The binder covered a largely helical surface of an RNA polymerase sigma factor from Ignavibacteria, where hydrophobic side chains lay among lysines, arginines and glutamates.

Target sequence: MLKQIKYKSLIKQLKNKIFSYALFMVNNRMDAEDITQEVFIKLWNNFENINLKKAKSWLLSSTHNLSIDYIRKRKNIMSDTMKINENKTSKDPNIMVDPEISYKRNLLKERINNSIKKLPDNLKSVFVLYEIEGFKYKEISKALDVPINSVKVYLLRARKKLQEDLREFRYEN

Starting design, an 81-residue minibinder: DDDDDDENLEENADEKLNAFAIAVELYLSGFDIPDDDDDDDDDDDEDMSFMQRGLKALKKQIKKTGNPELKAIYKFLKQFV

Modelled complex:
Amino acid sequence: MLKQIKYKSLIKQLKNKIFSYALFMVNNRMDAEDITQEVFIKLWNNFENINLKKAKSWLLSSTHNLSIDYIRKRKNIMSDTMKINENKTSKDPNIMVDPEISYKRNLLKERINNSIKKLPDNLKSVFVLYEIEGFKYKEISKALDVPINSVKVYLLRARKKLQEDLREFRYEN
Amino acid sequence: DDDDDDENLEENADEKLNAFAIAVELYLSGFDIPDDDDDDDDDDDEDMSFMQRGLKALKKQIKKTGNPELKAIYKFLKQFV
Repeated sequence: MLKQIKYKSLIKQLKNKIFSYALFMVNNRMDAEDITQEVFIKLWNNFENINLKKAKSWLLSSTHNLSIDYIRKRKNIMSDTMKINENKTSKDPNIMVDPEISYKRNLLKERINNSIKKLPDNLKSVFVLYEIEGFKYKEISKALDVPINSVKVYLLRARKKLQEDLREFRYEN
Repeated sequence: DDDDDDENLEENADEKLNAFAIAVELYLSGFDIPDDDDDDDDDDDEDMSFMQRGLKALKKQIKKTGNPELKAIYKFLKQFV
């Protein structure tokens, strides 16, 4: 029983990371839900002997590949984003509940989100996995099938692009 | 309360973005000059994520000021690392 509770919690954490990654990549809530469901169903069907470490690597790789497929399907359909702005108000842990600070943070959050959406897919993948989801270089390298040095280079490029966008945000606000 | 809410997935993703924005705000100067490193990178030669940089900057400020609000922010951000 305690073992099953721990296992369930670890699986939930991994599901959260997979959904979050897919959402950043495809920028569509429904597609991210579909991707998440699909990779976990496939894991379930193949999981007889998969340990958590292998499940993590496999899920990440599968999510990435499926996200790329979804992006390609949609590249001819639109250029607009989709719903980026639901009410995101109350989950901030009101540790810094100052109306002025909360407003500025929401503007920064939106700017950051837009900057991530503009990243090329290879940079976006590495940036989100490392900076947002907290995966390590080796995990990212294995999942994306990219040498570790390329992971570092992509991360540096992604950071620079974000920096440029935030610099412009600072001048306008 | 725990793991049976699919809507929690989107809320968790939003919380991560919010935490990242907090970390970026705390370490905003680092975008221009990432030499806050102690040049003694014998700590595995690994580059710190923006989240880790924000935590480091926050820890430094907590040491200086003892501000309990900063401690609460540190605890919040740390759960995402």

The binder's first helix ran from target F19, past F24 and K109, to a hydrophobic patch around I112 and F127. A loop and the start of the second helix met target Y130, E131 and R159, while the third helix touched P93. All structures and effects described here came from computation, and none was measured experimentally.

## Variant 1: D3P and E46S

Both mutations fell in binder loops, where D3 had no stable contact and E46 lay against target Y137. The pair was predicted to be neutral, and the starting sequence remained the working design. P3 found no partner and S46 only grazed target Y137 and R159, suggesting that the glutamate's packing mattered little.

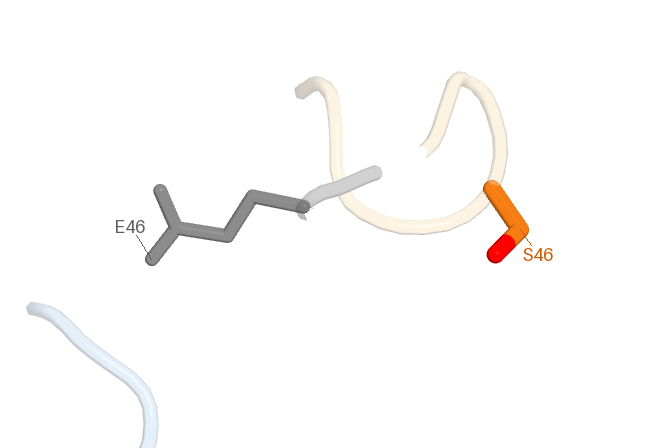
E46S, with the old binder superimposed on the new pose and no target residue near enough to draw; close-ups show old side chains in gray, new ones in orange and target residues in blue. Only one of the repeated predictions is pictured each time, with dashes for its possible hydrogen bonds; the discussion ignores those that don't recur across predictions.

## Variant 2: D6P and E11Q

In the first helix, D6 formed a salt bridge with target K15, and E11 brushed K91. Together the mutations were computed to be favorable, and both entered the working design. P6 packed against target E33, while Q11 had no lasting contact. Proline may have suited the start of the helix and removed charge near E33, but neither mutation was tested alone.

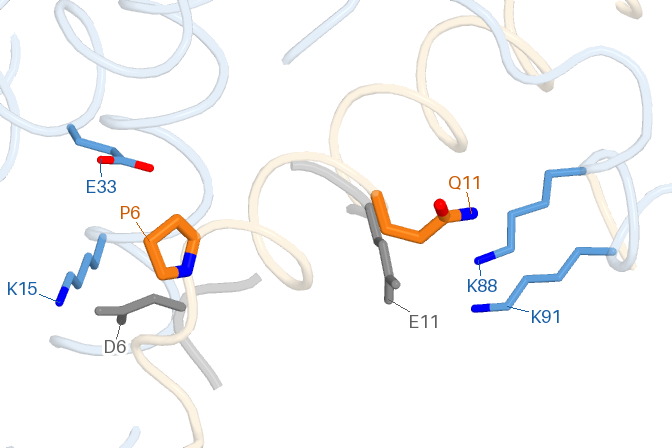
D6P and E11Q, with target K15, E33, K88 and K91.

## Variant 3: N18Q and M51I

Binder N18 only just reached target D92, R105 and K109, and M51 skimmed E131. This variant was expected to be a stronger binder and became the working design. Q18 packed on R105 and K109, I51 stayed marginal, and binder N12 lost its contact with target N16. Glutamine's extra methylene plausibly helped it lie along the basic side chains, although I51 could also have contributed.

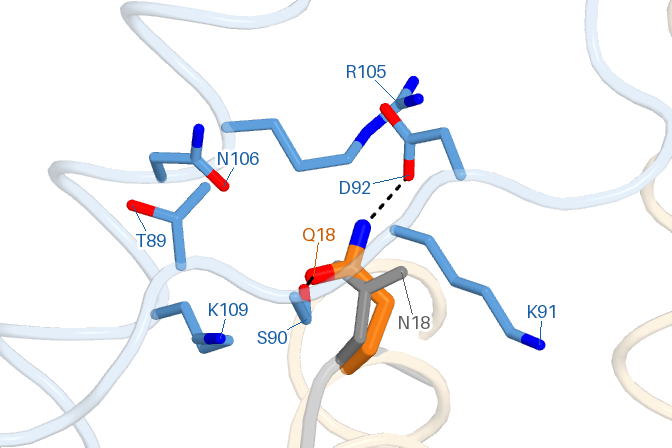
N18Q, with nearby target residues including D92, R105 and K109.

## Variant 4: Q11D and Q18M

Q11 now grazed target K91, and Q18 rested on R105 and K109. Replacing them was predicted to be neutral, so both glutamines stayed. M18 kept the same partners, hinting that reach mattered more there than the amide. D11 gained a salt bridge to target K88, and binder D14 gained a hydrogen bond to S90 and packing on K109. The loss of binder E15's salt bridge to K91 may have offset these gains.

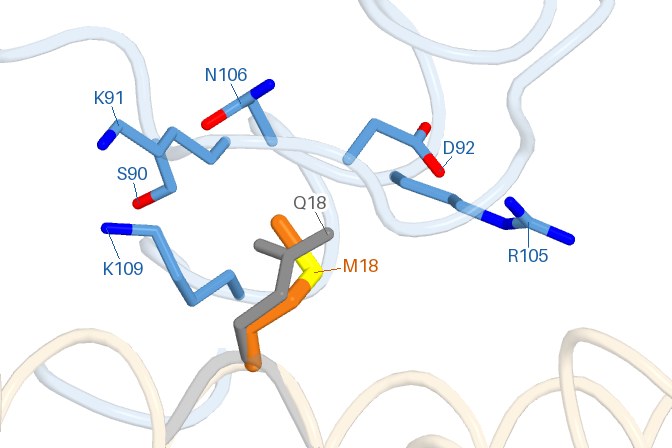
Q18M, with target K91, D92, R105 and K109 among the surrounding residues.

## Variant 5: I22L

Binder I22 packed against target R105. Leucine in its place was computed to be unfavorable and was not kept. L22 still touched R105, but binder Q18 lost its packing on R105 and K109, and the E15 bridge to target K91 disappeared. Moving the side-chain branch probably disturbed the fit of the neighboring helical turn.

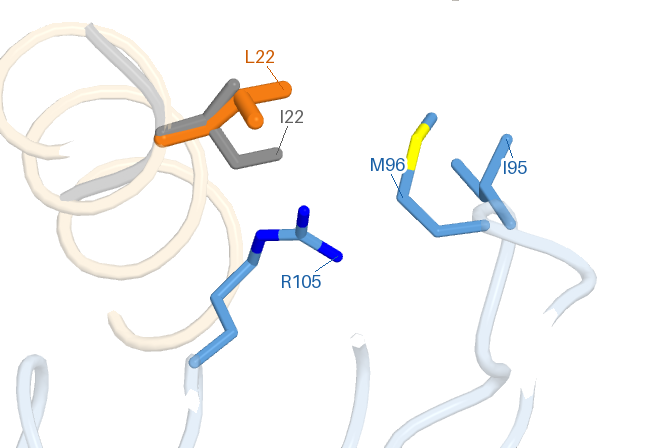
I22L, beside target I95, M96 and R105.

## Variant 6: L9I and F20K

L9 lay on target N16 and F19, while F20 sat among I112, F127, E131, I132 and L162. The double mutation was predicted to be strongly deleterious and was discarded. No reliable binding pose emerged. Placing a charge in F20's mostly hydrophobic pocket was the likeliest cause, though L9I may have shared the blame.

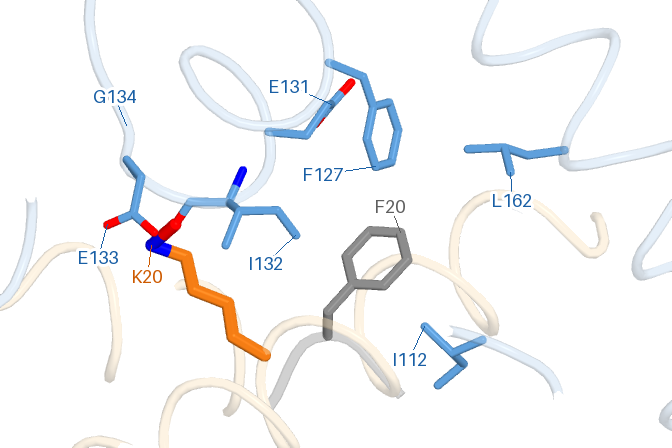
F20K, with target residues including I112, F127, E131, I132 and L162.

## Variant 7: E7R and A21I

E7 made glancing contact with target R29, and A21 sat against K109. A weaker binder was expected from these mutations, and the working design stood. R7 had no stable partner, whereas I21 packed on target L108, K109 and I112. Binder E25 gained packing on L108 and Y27 a hydrogen bond to Q163, but P6, E15 and L17 each lost a contact. The bulkier isoleucine may have shifted the helix, or the arginine may have been repelled by R29.

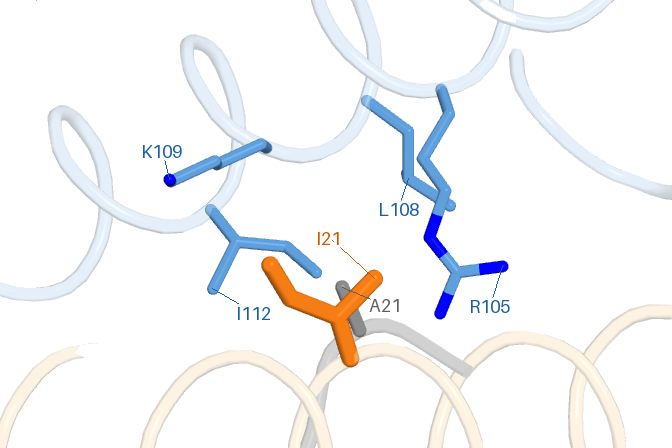
A21I, facing target R105, L108, K109 and I112.

## Variant 8: A72M

A72, in the binder's third helix, had no consistent contact with the target. Methionine was predicted to be neutral, and alanine was retained. M72 merely brushed target N94, apparently too peripheral a contact to matter.

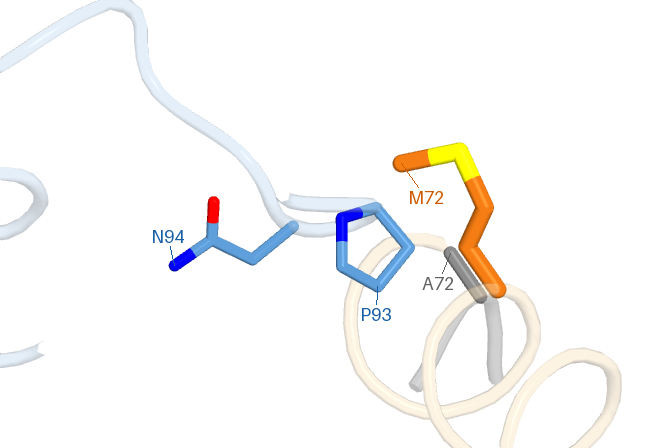
A72M, near target P93 and N94.

## Variant 9: F20H

This mutation altered only F20, in the pocket formed by target I112, F127, E131, I132 and L162. Histidine was computed to be unfavorable, so phenylalanine stayed. H20 kept F127, E131 and I132 but lost I112 and L162, and the E15 bridge also went. Added packing by binder A21, L28 and F50 did not compensate. The smaller, more polar ring probably filled the hydrophobic pocket less well.

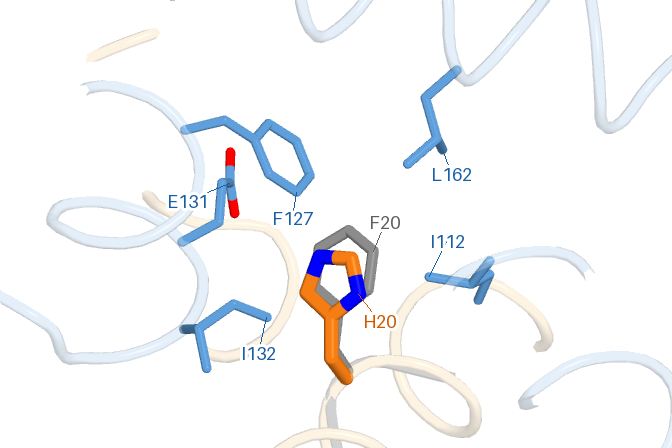
F20H, among target I112, F127, E131, I132 and L162.

## Variant 10: L9K and L17A

L9 contacted target N16 and F19, and L17 lay against F24, K109 and N113. The variant was expected to be a much weaker binder and was set aside. It could not be placed on the target with confidence. Alanine would leave a gap beside F24, and lysine would bring charge against F19, so either could have been responsible.

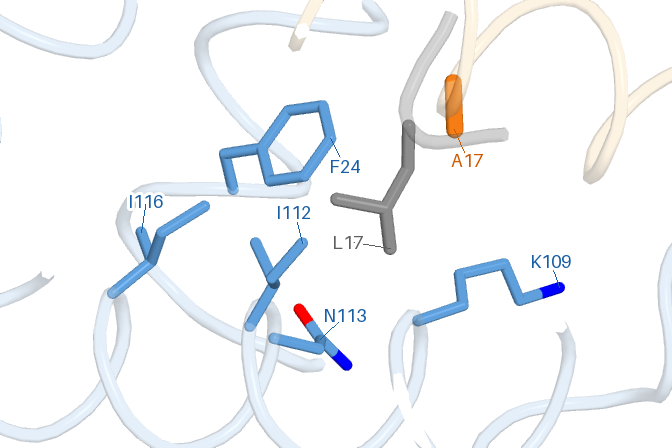
L17A, superimposed on the earlier design's pose, with target F24, K109, I112, N113 and I116.

## Variant 11: E10W and F50D

E10 packed on target F19 and R29 and formed a salt bridge with the arginine, while F50 hydrogen-bonded through its backbone to E131. Computation marked the pair as highly unfavorable, and neither was adopted. The complex had no dependable pose. Tryptophan would remove the salt bridge and aspartate would put a negative charge near E131, but their effects could not be separated.

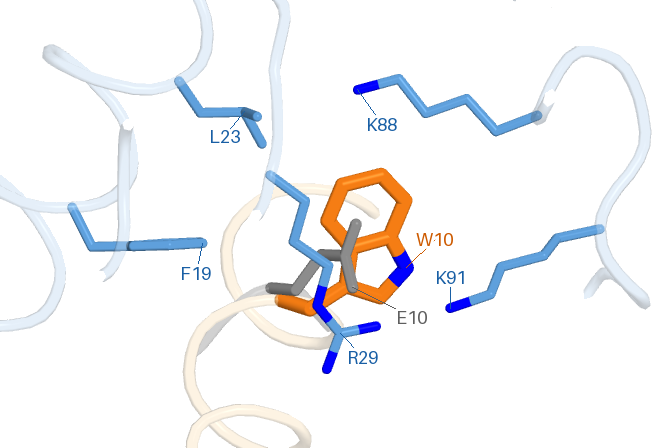
E10W, with target residues including F19, L23 and R29.

## Variant 12: P6L and L9V

P6 rested on target E33, about a turn from L9 on N16 and F19. These mutations were predicted to be markedly deleterious, leaving the working design unchanged. L6 packed on target K15 and F19 instead, and V9 kept the leucine's partners. Farther along, binder E15 lost K91 and Q18 lost K109. Valine's shorter reach and poorer helix propensity may have hurt, as may the loss of proline, but the contacts did not fully explain so large an effect.

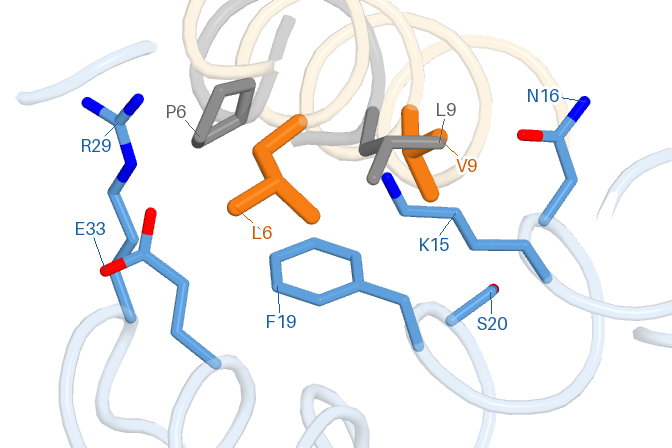
P6L and L9V, with target residues including K15, N16, F19 and E33.

## Variant 13: D4S and A72Y

Binder D4 grazed target K15 from a loop, and A72 had no regular partner. The predicted effect was neutral, and neither mutation was carried forward. S4 still only grazed K15, and Y72 just reached target P93. As with methionine, a larger residue at 72 seemed to find little to grip.

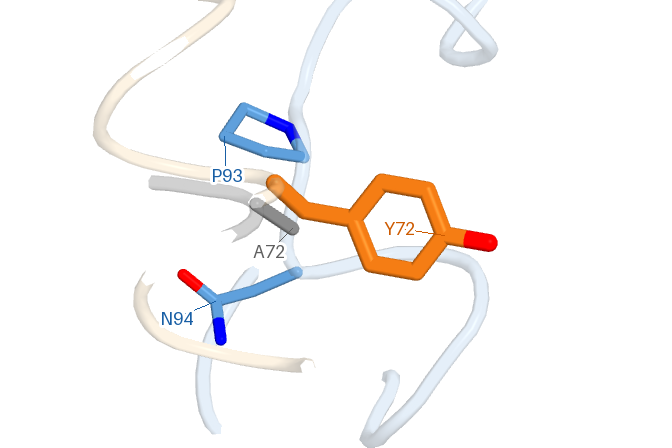
A72Y, near target P93 and N94.

## Variant 14: E25D and F76I

E25 formed a salt bridge with target R105, and F76 packed on P93. A far weaker binder was expected, and both original residues stayed. D25 touched target L108 but lacked the bridge, while I76 lost steady contact altogether. Binder Q18 and I22 also came off R105, and E15 off K91. Both replacements may have been too short to hold this side of the interface.

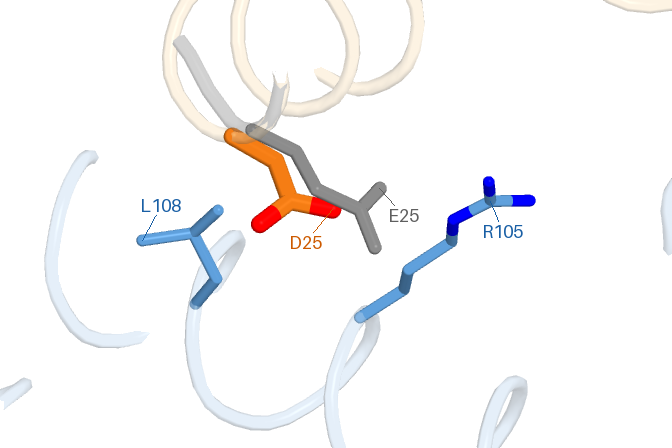
E25D, beside target R105 and L108.

## Variant 15: D14S and L17S

D14 paired with the charge of target K109, while L17 packed on that lysine, F24 and N113. The two serines were computed to be very unfavorable and were dropped. No convincing pose was found. Losing a salt bridge and the adjacent hydrophobic packing together probably left the middle of the helix poorly anchored.

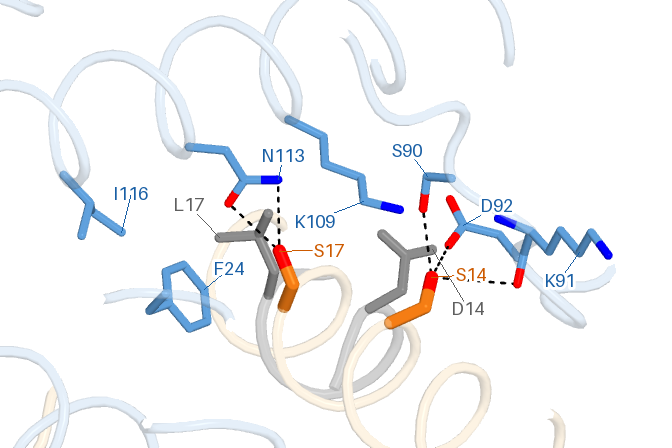
D14S and L17S, with target residues including F24, K109 and N113.

## Variant 16: K16F and I22V

Binder K16 hydrogen-bonded to target N16, packed on I132 and E133, and formed a salt bridge with E133. I22 lay on target R105. The combination was predicted to be severely deleterious and was not retained. Its position on the target was uncertain. Phenylalanine could not supply lysine's polar interactions, and valine offered R105 less surface, so both may have contributed.

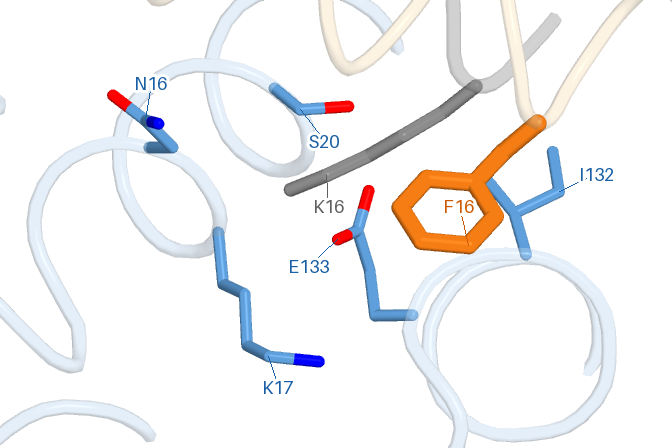
K16F, with target N16, K17, S20, I132 and E133.

## Variant 17: F50L

F50, at the start of the second helix, made a backbone hydrogen bond to target E131. Leucine was predicted to be beneficial and joined the working design. L50 preserved that bond, and binder E25 gained packing on target R105 and L108. A smaller hydrophobic side chain may have let the binder settle more closely, although the local contacts did not show why.

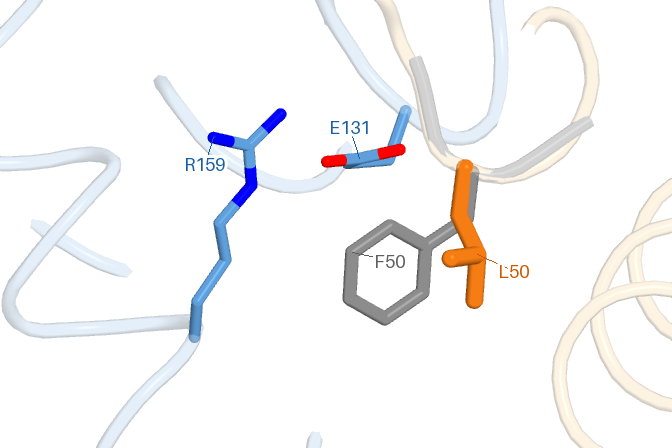
F50L, beside target E131 and R159.

## What the target favored

The best design carried D6P, E11Q, N18Q, F50L and M51I. It had a confidently modelled interface and was expected to be a much stronger binder than the starting design.

Final design: DDDDDPENLEQNADEKLQAFAIAVELYLSGFDIPDDDDDDDDDDDEDMSLIQRGLKALKKQIKKTGNPELKAIYKFLKQFV

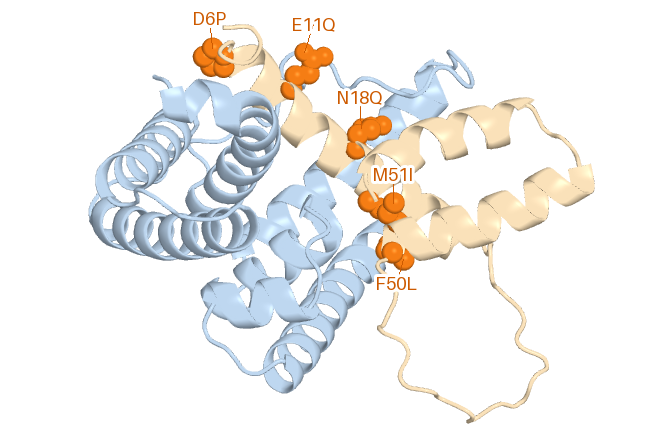
The final complex, with the target in pale blue, the binder in pale orange and side chains that differ from the start as orange spheres.

The predictions favored a first helix anchored by hydrophobic side chains: F20 in the pocket around target I112, F127 and L162, L17 against F24, and L9 against F19. They preferred isoleucine at 22 beside target R105 and leucine at 50, whose backbone bonded to E131. Around these, the favored design kept complementary charges, with binder E10, D14, E25 and D47 meeting target R29, K109, R105 and R159, respectively, and binder K16 meeting E133. It also had proline at 6, a long uncharged residue at 18, alanine at 21 and phenylalanine at 76 against target P93.

The predictions argued against polar residues at 20, small ones at 17, replacing L9, and removing the salt bridges at 10, 14, 16 or 25, though only position 20 among these was tested alone. Extra bulk at 72 and mutations at loop positions 3, 4 and 46 offered no predicted gain.